Target, a spore coat protein U/FanG domain-containing protein from Deinococcus: MGTGGGTPVPLTSARHFLPWRRGLTLVAATLVVSTLGGGAQAAVTCLLSASPLSFGAYDATRLTPTAASAPISVSCRATSLLDALTVPFQVSLGPGQGGSYAAQAMLGSPSGRLNYGLFTPLGARWGDGSDGTSTVGGAVLLPALLGSLGTTLLTVNGVIPAGQRPFAGTYSDAVTITVEF

Starting antibody Fv: VH: EVQLVESGGALVQPGRSLRLSCAASGFNFKNAGMHWVRQAPGKGLEWVSGITQGGHYTGYADSVKGRFTISRDNAKNSLYLQVNSLRAEDTALYYCVKVNFDATSPDYFSPDSVYWGQGTLVTVSS VL: DIVMTQFPLSLPVTPGEPASISCRSSQSHLESNGITVRDWYLQKPGQSPQLLIYLVSNRASGVPDRFSGSGSGTDFTLKISRVEAEDVGVYYCMQMHQHLTFGQGTRLEIK

A model of the two together, with the target as the first chain:
């Protein structure tokens, strides 16, 4: 009854639907891998870094989702002479400041929320392996040179579902990235 | 297990109206955006209309704007397209299309995120 | 409004030979919302469109590895490394922005 009114409300003014930048603030975790070889002592230092994921403006009248992507990089450096190495890793994402993968949301200033999700390149929900989420595995290849450097890029895909009606404002969330070697 | 079953297509004279329906099952209908896409005989795919999960926003292709009305009933898991003032160029197979990018779904970017029904045929002939 | 342009529109291929289909979006702003969902569909005669490739390069379940997708910016491409008789049909690219937008279709036929 009265549902599916179909017609956008007159309050779809820029003030209600002009979302600002969306940023995911990531905390880099630095892990030191001190040995990787059978019988040889190898020092490998790895660094995780990530760019903020920004969706830009959210257009509430859009009939399809709003998507954006950002890289996560895993860089490793050999600190001793080694043959070429492959450094495996697993990357997990936390649920964000709301604490739940099922209800991930960016929070608005001064108020409001905007639901979103983070996904692997294959479209699975990216998390820590709990609640139906997946982690992402990969490897860094180190050439056989003293001080060699390898970098593997991963893509995180972010999506904001269509049909939300947030108050105008800036929306953000902070998501912890954890890499395990 | 996603199923979209369209109905309501018929042979009608120009100027008449039809109501197309799509019954959905196997997914959380209220969390999916829904669309109608048509294909005239021997022609390509044409987006016709779309509606957001809560029904707050709708959109129409220019060729049907003012004549077609999309609606949904989330309690009945059903999508509708009221097609009025039908013209010969509206003759097509009309597909119900699910676009489910629910952030709570573990399969958000999976093959099931965009799913098509079998279509219902509308023929407009004098 | 976004226009999707496919090339070629007709593609006769000898069995066992490769095939390539291109799609270009008229959208020039990759930083604007809605760029990342780019799919390829195959419509075999008498059937509904079937998903082949989603998110530019991912094969849908059951799609043979002779199909591959690639692309960036406004351009993306479907390749078939060796065409088989079962690949006959019309291939559509699709992009999401304000709504669903389809290319014109490429009819692949066996010579």
């Amino acid at each position: 009854m009265g549902t599916g009114g179909g017609t956008p409300v007159p309050l779809t003014s820029a003030r209600h639907f002009l979302p600002w930048r969306r940023g995911l603030t990531l905390v880099a975790a630095t892990l030191v891998v001190s040995t990787l070889g059978g019988g040889a002592q190898a020092a490998v230092t790895c660094l995780l870094s990530a760019s903020p994921l920004s969706f830009g403006a959210y257009d509430a009248t859009r009939l399809t989702p709003t998507a954006a992507s950002a890289p996560i990089s895993v860089s490793c450096r050999a600190t001793s002479l080694l043959d070429a190495l492959t450094v495996p890793f697993q990357v997990s994402l936390g649920p964000g400041q709301g604490g739940s993968y099922a209800a991930q949301a960016m929070l608005g200033s001064p108020s409001g929320r905007l639901n979103y999700g983070l996904f692997t390149p294959l479209g699975a929900r990216w998390g820590d392996g709990s609640d139906g989420t997946s982690t992402v595995g990969g490897a860094v290849l180190l050439p056989a040179l003293l001080g060699s450097l390898g970098t593997t890029l991963l893509t995180v895909n972010g999506v904001i579902p269509a049909g939300q009606r947030p108050f105008a404002g800036t929306y953000s969330d902070a998501v912890t990235i954890t890499v395990e070697f | 297990e996603v199923q979209l079953v369209e109905s309501g297509g018929a042979l009608v004279q120009p100027g008449r109206s039809l109501r197309l329906s799509c019954a959905a099952s196997g997914f959380n209908f209220k969390n999916a955006g829904m669309h109608w896409v048509r294909q005239a005989p021997g022609k390509g795919l044409e987006w016709v209309s779309g509606i957001t999960q809560g029904g707050h926003y709708t959109g129409y292709a220019d060729s049907v704007k003012g004549r077609f009305t999309i609606s949904r009933d989330n309690a009945k898991n059903s999508l509708y397209l009221q097609v009025n003032s039908l013209r010969a160029e509206d003759t097509a197979l009309y597909y119900c299309v699910k676009v489910n990018f629910d952030a709570t779904s573990p399969d958000y970017f999976s093959p099931d995120s965009v799913y098509w029904g079998q279509g219902t045929l509308v023929t407009v002939s004098s | 409004d976004i226009v999707m342009t496919q090339f070629p529109l007709s593609l006769p291929v000898t069995p066992g030979e490769p095939a390539s289909i291109s799609c270009r979006s008229s959208q020039s702003h990759l930083e604007s919302n809605g760029i990342t969902v780019r799919d390829w569909y195959l419509q075999k005669p008498g059937q509904s469109p079937q998903l082949l490739i989603y998110l530019v390069s991912n094969r849908a379940s059951g799609v043979p590895d002779r199909f591959s997708g690639s692309g960036s910016g406004t351009d993306f491409t479907l390749k078939i490394s060796r065409v088989e008789a079962e690949d006959v049909g019309v291939y559509y690219c699709m992009q999401m922005h304000q709504h669903l937008t389809f290319g014109q279709g490429t009819r692949l036929e066996i010579k």

The site spans target residues 54–69, 115–125 and 157–165, mixing hydrophobic side chains (Leu63, Phe119, Val159) with charged ones (Asp59, Arg165). Antibody residues are labelled VH or VL and numbered sequentially along each chain; unlabelled residues are the target's. All structures and binding outcomes here are computed predictions, not assay measurements. Each mutant is compared with the parent sequence, the best design so far.

Problem: VH Gln53 hydrogen-bonds to the Ala162 backbone, and VL Leu100 grazes Thr64. Is VH Gln53→Asp/VL Leu100→Val predicted to bind better than the parent sequence?

Solution: No, far worse. No reliable pose emerges. Aspartate cannot donate a hydrogen bond as glutamine can, which may matter, but either change could be responsible.

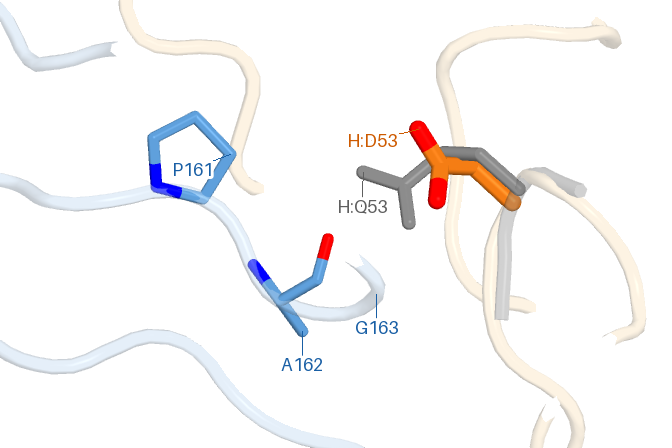
VH Gln53→Asp near Pro161, Ala162 and Gly163, with the old side chain gray, the new orange and the target blue. Each close-up shows one of several predicted models, with close polar atoms joined by dashes; the text follows the consensus of the predictions, so the two can differ.

Problem: VH Gly54 has no stable contact, while VH Pro106 shares a backbone hydrogen bond with Arg125. What is the likely effect of VH Gly54→Asp/VH Pro106→Ala?

Solution: Likely a gain in binding, and both changes are kept. VH Ala106 loses the contact, but VH Asp54 forms a salt bridge with Arg165, and VH His35 bonds to the Leu63 backbone. The charge pair plausibly outweighs the loss.

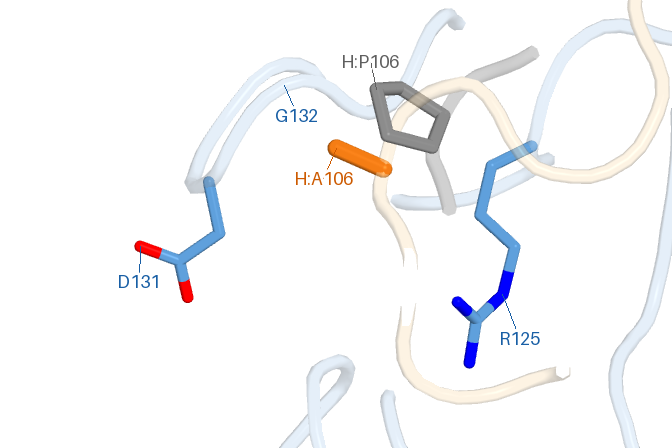
VH Pro106→Ala near Arg125, Asp131 and Gly132.

Problem: VH Tyr108 rests on Phe119 and Val159, and VL His99 brushes Thr64. Is VH Tyr108→Pro/VL His99→Tyr predicted to enhance affinity, reduce it or leave it alone?

Solution: Predicted to reduce it. VH Pro108 retains only Phe119, VL Tyr99 stays marginal, and VL Tyr54 loses its bond to the Leu122 backbone. Proline may cover this hydrophobic patch less well.

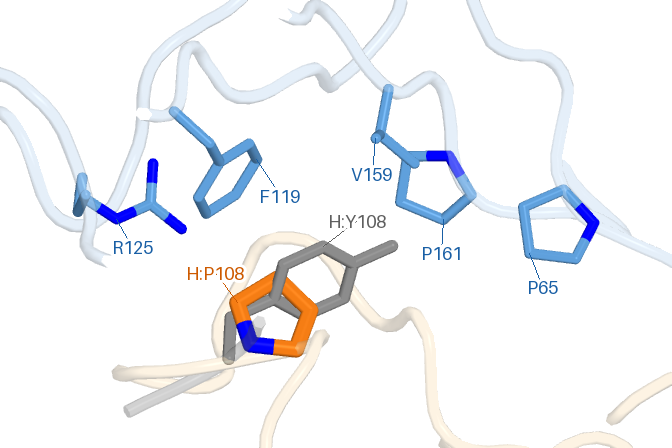
VH Tyr108→Pro near Phe119, Arg125 and Val159.

Problem: VL Ile35 lies against Ala67 and Ala68; VH Gly33 and VL Arg38 lack steady contacts. Claim: VH Gly33→Val/VL Ile35→Leu/VL Arg38→Leu improves on the parent sequence. Agree or disagree?

Solution: Agree; modelled binding improves, and all three carry forward. VH Val33 packs against Leu63 and Ala162, VL Leu35 adds Asn157, and VL Leu38 makes no steady contact. Better filling of the interface is a reasonable explanation, though no change is isolated.

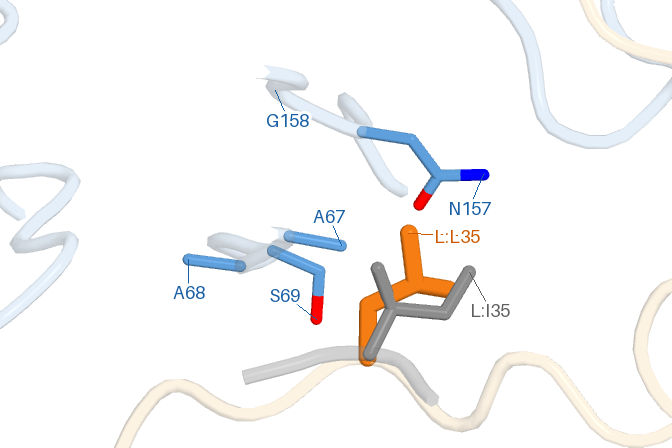
VL Ile35→Leu near Ala67, Ala68 and Asn157.

Problem: VH Ser105 has no lasting contact, and VH Tyr108 now sits against Gly123. What should we expect from VH Ser105→Thr/VH Tyr108→Pro?

Solution: A predicted loss in binding. VH Thr105 skims Phe119 and Arg125, VH Pro108 meets Phe119, and VL Asn58 stops packing against Leu122. Proline, shared by two weaker mutants, is the suspect, perhaps because it constrains the loop.

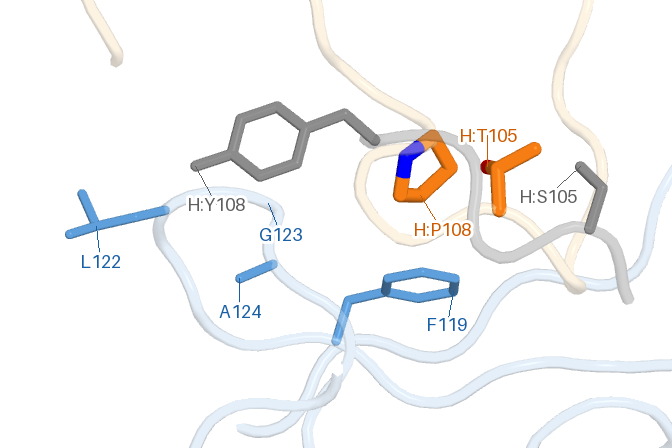
VH Ser105→Thr/VH Tyr108→Pro near Phe119, Leu122 and Gly123.

Problem: VL Gln98 hydrogen-bonds to Asp59 and, backbone to backbone, to Leu63. Categorise VL Gln98→Asp: enhancing, reducing or neutral?

Solution: Affinity-reducing, as modelled. The backbone bond survives, but the Asp59 bond goes. A hydrogen-bond donor has become a second negative charge, which probably repels Asp59.

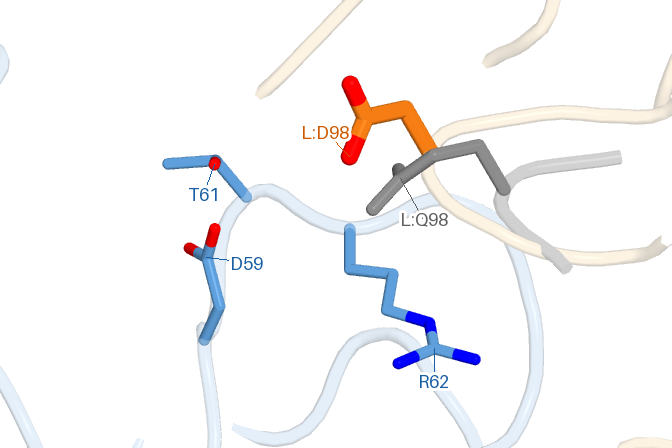
VL Gln98→Asp near Asp59, Thr61 and Arg62.

Problem: VL Asn58 bonds to the Pro121 backbone and touches Leu122. Claim: VL Asn58→Ile is a better predicted binder than the parent sequence. Agree or disagree?

Solution: Agree, it is predicted to bind better and becomes the parent sequence. VL Ile58 packs against Leu122 and Gly123, and VH Phe101 reaches Val159. This snug nonpolar fit apparently outweighs losing hydrogen bonds to Pro121 and, from VL Tyr54, to Leu122.

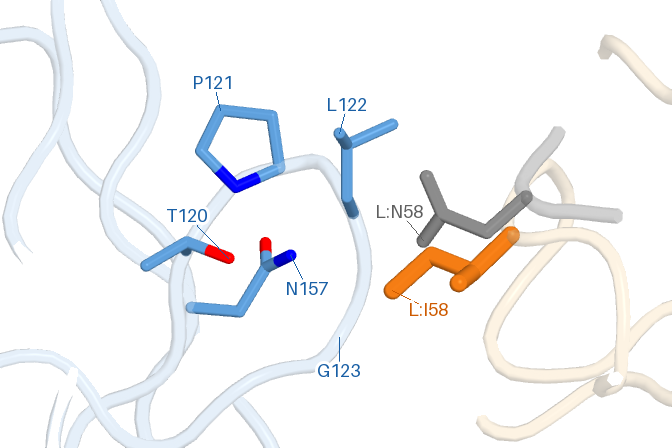
VL Asn58→Ile near Pro121, Leu122 and Gly123, with the old binder laid onto the new pose.

Problem: VH His56 lies against Arg165 and hydrogen-bonds to it; VL Ile58 covers Leu122 and Gly123. What is the likely effect of VH His56→Lys/VL Ile58→Met?

Solution: Likely a large loss in binding. VH Lys56 still touches Arg165 but loses the bond, and VL Met58 moves to Pro121. Repulsion between positive charges and a poorer fit at Leu122 could both contribute.

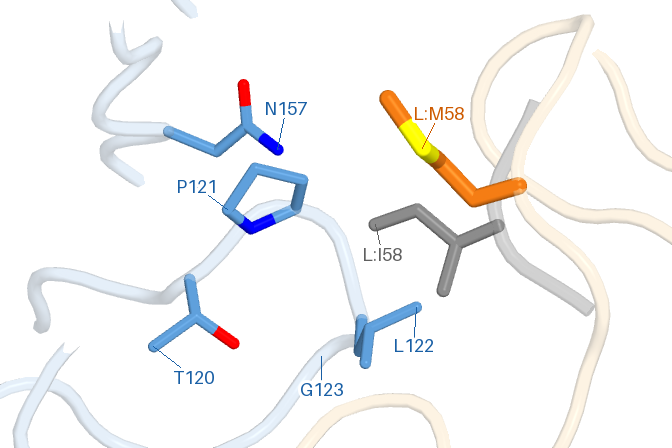
VL Ile58→Met near Pro121, Leu122 and Gly123.

Problem: VL Met96 touches Thr64 and makes a backbone hydrogen bond with Arg62. Which category fits VL Met96→Gly?

Solution: Affinity-neutral in the prediction, so the parent sequence stays. The pose shifts and VL Gly96 bonds to Thr64 through its backbone. New VH Tyr108 packing on Phe119 and Val159 may offset hydrogen bonds lost at Leu63 and Arg165.

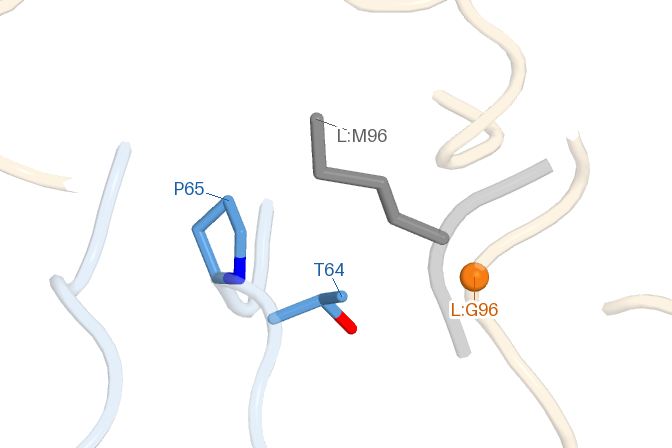
VL Met96→Gly near Thr64 and Pro65.

Problem: VH Asp54 pairs with Arg165, and VL Met96 contacts Arg62 and Thr64. Does VH Asp54→Glu/VL Met96→Phe beat the parent sequence?

Solution: No; predicted binding is much weaker. The pose moves, VL Phe96 presses on Thr64 and Pro65, and VH Glu54 makes no salt bridge. Charge alone seems insufficient: the longer acid may fit badly, or the bulky ring may displace it.

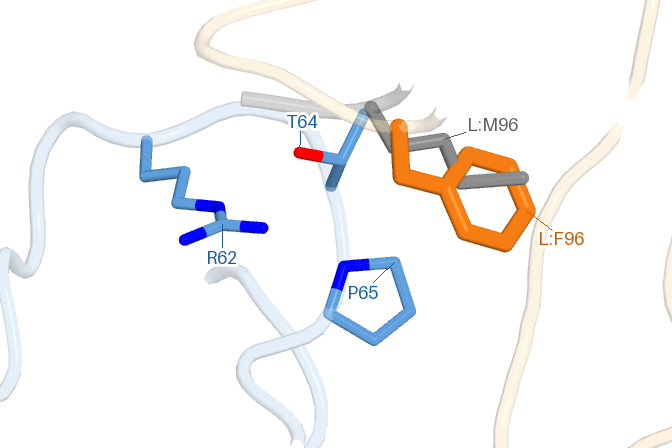
VL Met96→Phe near Arg62, Thr64 and Pro65.

Problem: VH Val33 meets Leu63 and Ala162, VH Gly55 has no steady partner, and VL Asn33 lightly touches Leu53, Ser54, Ala68 and Ser69. What might VH Val33→Met/VH Gly55→Gln/VL Asn33→Pro do?

Solution: Likely weaken binding. VH Met33 keeps both partners, VH Gln55 finds none, and VL Pro33 only grazes Ser69. VH Phe109 takes over Val159 from VH Phe101. These contacts do not clearly explain the loss.

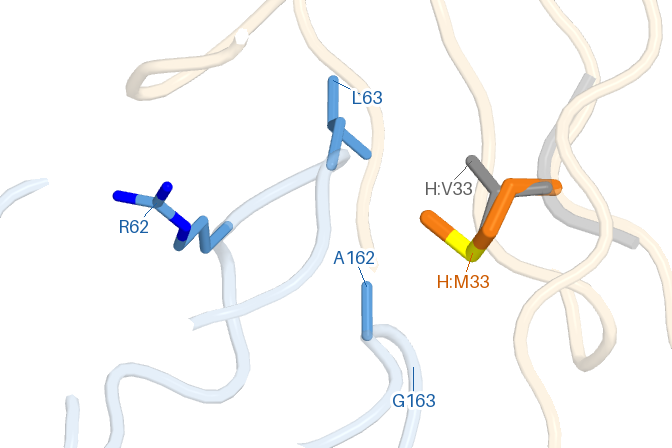
VH Val33→Met near Leu63, Ala162 and Gly163.

Problem: VH His56 bonds to Arg165, and VH Phe109 rests against Phe119 and Arg125. How would you categorise VH His56→Gln/VH Phe109→Leu?

Solution: Neutral for predicted affinity; neither change is kept. VH Gln56 touches Arg165 without bonding. VH Leu109 leaves Phe119 for Gly132 and a backbone bond with Arg125, which perhaps compensates.

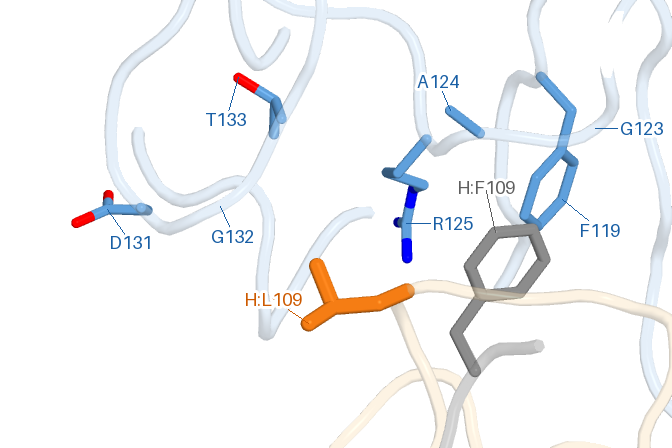
VH Phe109→Leu near Phe119, Arg125 and Gly132.

Problem: VH His56 still touches and bonds to Arg165. Claim: VH His56→Glu is expected to outperform the parent sequence. Agree or disagree?

Solution: Disagree; the predictions are about equal, and histidine stays. VH Glu56 lies against Arg165 with no hydrogen bond or salt bridge, suggesting the histidine's bond is replaceable.

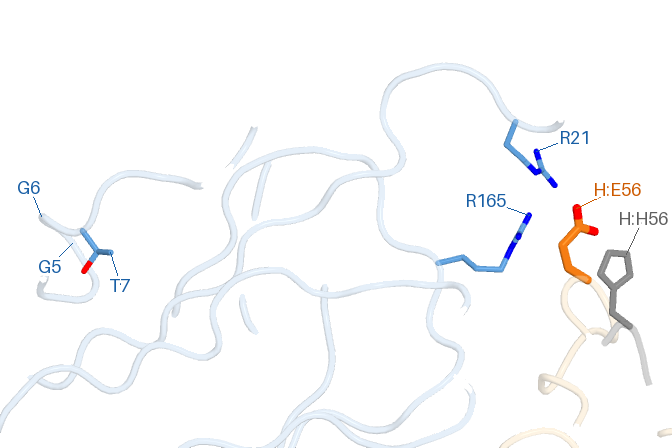
VH His56→Glu near Thr7, Arg21 and Arg165.

Problem: VH His56 engages Arg165, VL Met96 engages Arg62 and Thr64, and VL Gln98 engages Asp59 and Leu63. What is the likely effect of VH His56→Asp/VL Met96→Gly/VL Gln98→Asp?

Solution: Likely a loss in binding. In a shifted pose, VH Asp56 forms a salt bridge with Arg165 and VL Gly96 bonds to Thr64, but VL Asp98 loses both partners. That last change is unfavorable alone, making it the probable cause.

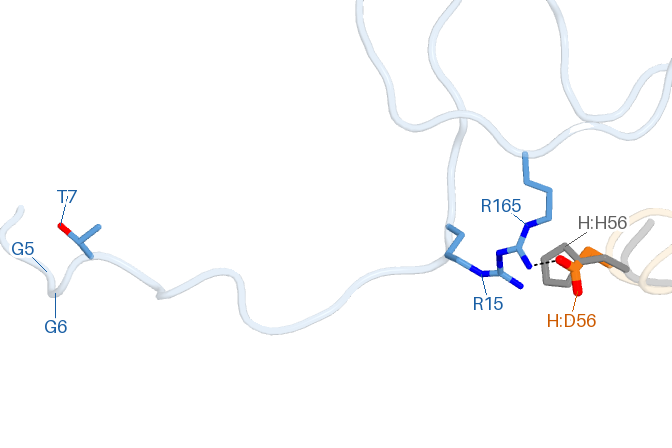
VH His56→Asp near Thr7, Arg15 and Arg165.

Problem: VH His56 bonds to Arg165, and VH Ser105 now grazes Ala102. Is VH His56→Glu/VH Ser105→Thr enhancing, reducing or neutral?

Solution: Affinity-enhancing, by prediction, and both are adopted. VH Glu56 touches Arg165, VH Thr105 has no steady contact, and VL Met96 gains Pro65. Glutamate alone is neutral, so threonine or the combination seems responsible, though the contacts hardly show why.

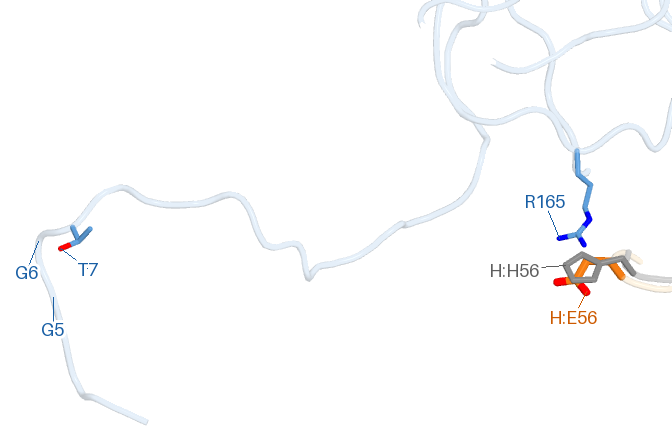
VH His56→Glu near Gly6, Thr7 and Arg165.

Problem: VH Phe101 packs against Pro65, Phe119 and Val159, while VL Leu55 brushes Ala67, Asn157 and Val159. Claim: VH Phe101→Lys/VL Leu55→Val improves on the parent sequence. Agree or disagree?

Solution: Disagree; modelled binding falls sharply. Neither new residue holds a contact, and packing at Arg125 and Gly123 also goes. A charged lysine is probably a poor substitute for a ring on this hydrophobic patch, although the shorter valine may contribute.

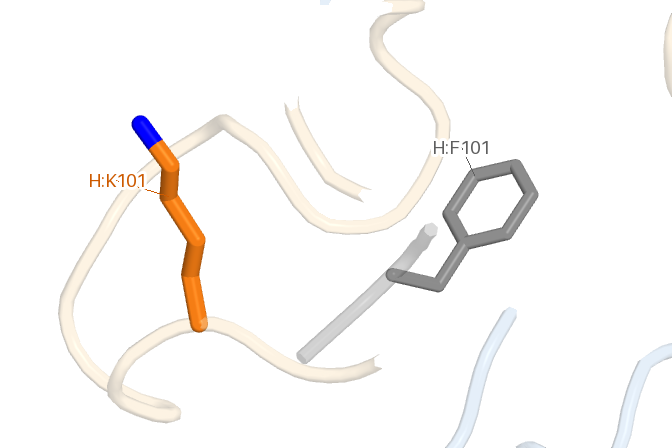
VH Phe101→Lys, with the old binder laid onto the new pose and no target residue close enough to draw.

Problem: VH Thr104 just reaches Asn115, and VL Val37 skims Arg62, Pro65 and Ala67. What should we expect from VH Thr104→Lys/VL Val37→Leu?

Solution: A predicted loss in binding. VH Lys104 packs against Asn115 and VL Leu37 against Pro65 and Ala67, but VH Trp47 loses Leu63, VH Phe101 loses Phe119 and VH Phe109 loses Arg125. The larger side chains may prop the interface apart.

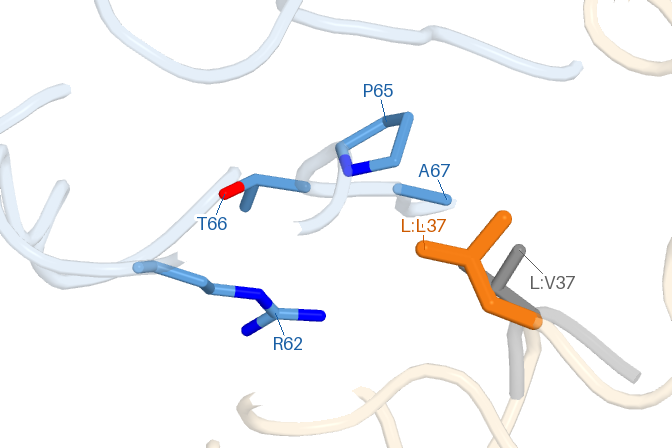
VL Val37→Leu near Arg62, Pro65 and Ala67.

The best design is therefore the VH His56→Glu/VH Ser105→Thr mutant, predicted to bind far better than the starting antibody, with a confidently modelled interface: VH: EVQLVESGGALVQPGRSLRLSCAASGFNFKNAVMHWVRQAPGKGLEWVSGITQDGEYTGYADSVKGRFTISRDNAKNSLYLQVNSLRAEDTALYYCVKVNFDATTADYFSPDSVYWGQGTLVTVSS VL: DIVMTQFPLSLPVTPGEPASISCRSSQSHLESNGLTVLDWYLQKPGQSPQLLIYLVSIRASGVPDRFSGSGSGTDFTLKISRVEAEDVGVYYCMQMHQHLTFGQGTRLEIK

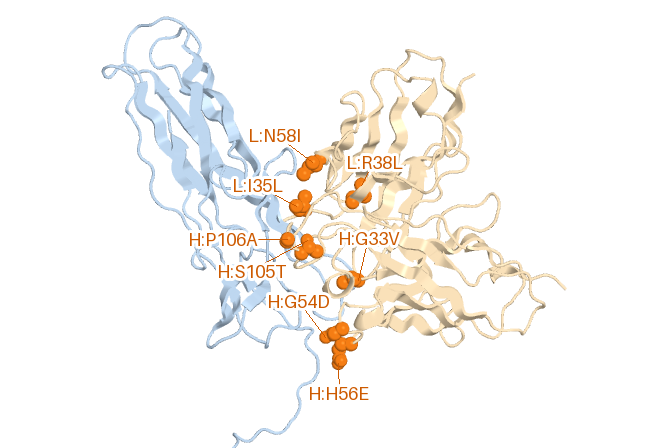
The final complex, with the target pale blue, the binder pale orange and side chains that differ from the start as orange spheres.

What does this target want? The predictions favor nonpolar cover: VH Phe101 over Pro65, Phe119 and Val159, VH Phe109 beside it (leucine appears tolerable), VH Val33 and VH Trp47 around Leu63, VL Leu35 at Ala67 and Ala68, and VL Ile58 against Leu122. They favor a short acid at VH 54 facing Arg165, with glutamate at VH 56 and threonine at VH 105, and glutamines at VL 98 and VH 53 for Asp59 and the Ala162 backbone. Backbone bonds from VL 96–98 hold Arg62, Leu63 and Thr64.

The predictions disfavor an acid facing Asp59. Less certainly, since these changes come in combinations, they disfavor lysine at VH 56 or VH 101, proline at VH 108, aspartate at VH 53, and extra bulk at VL 37, VL 96 or VH 104.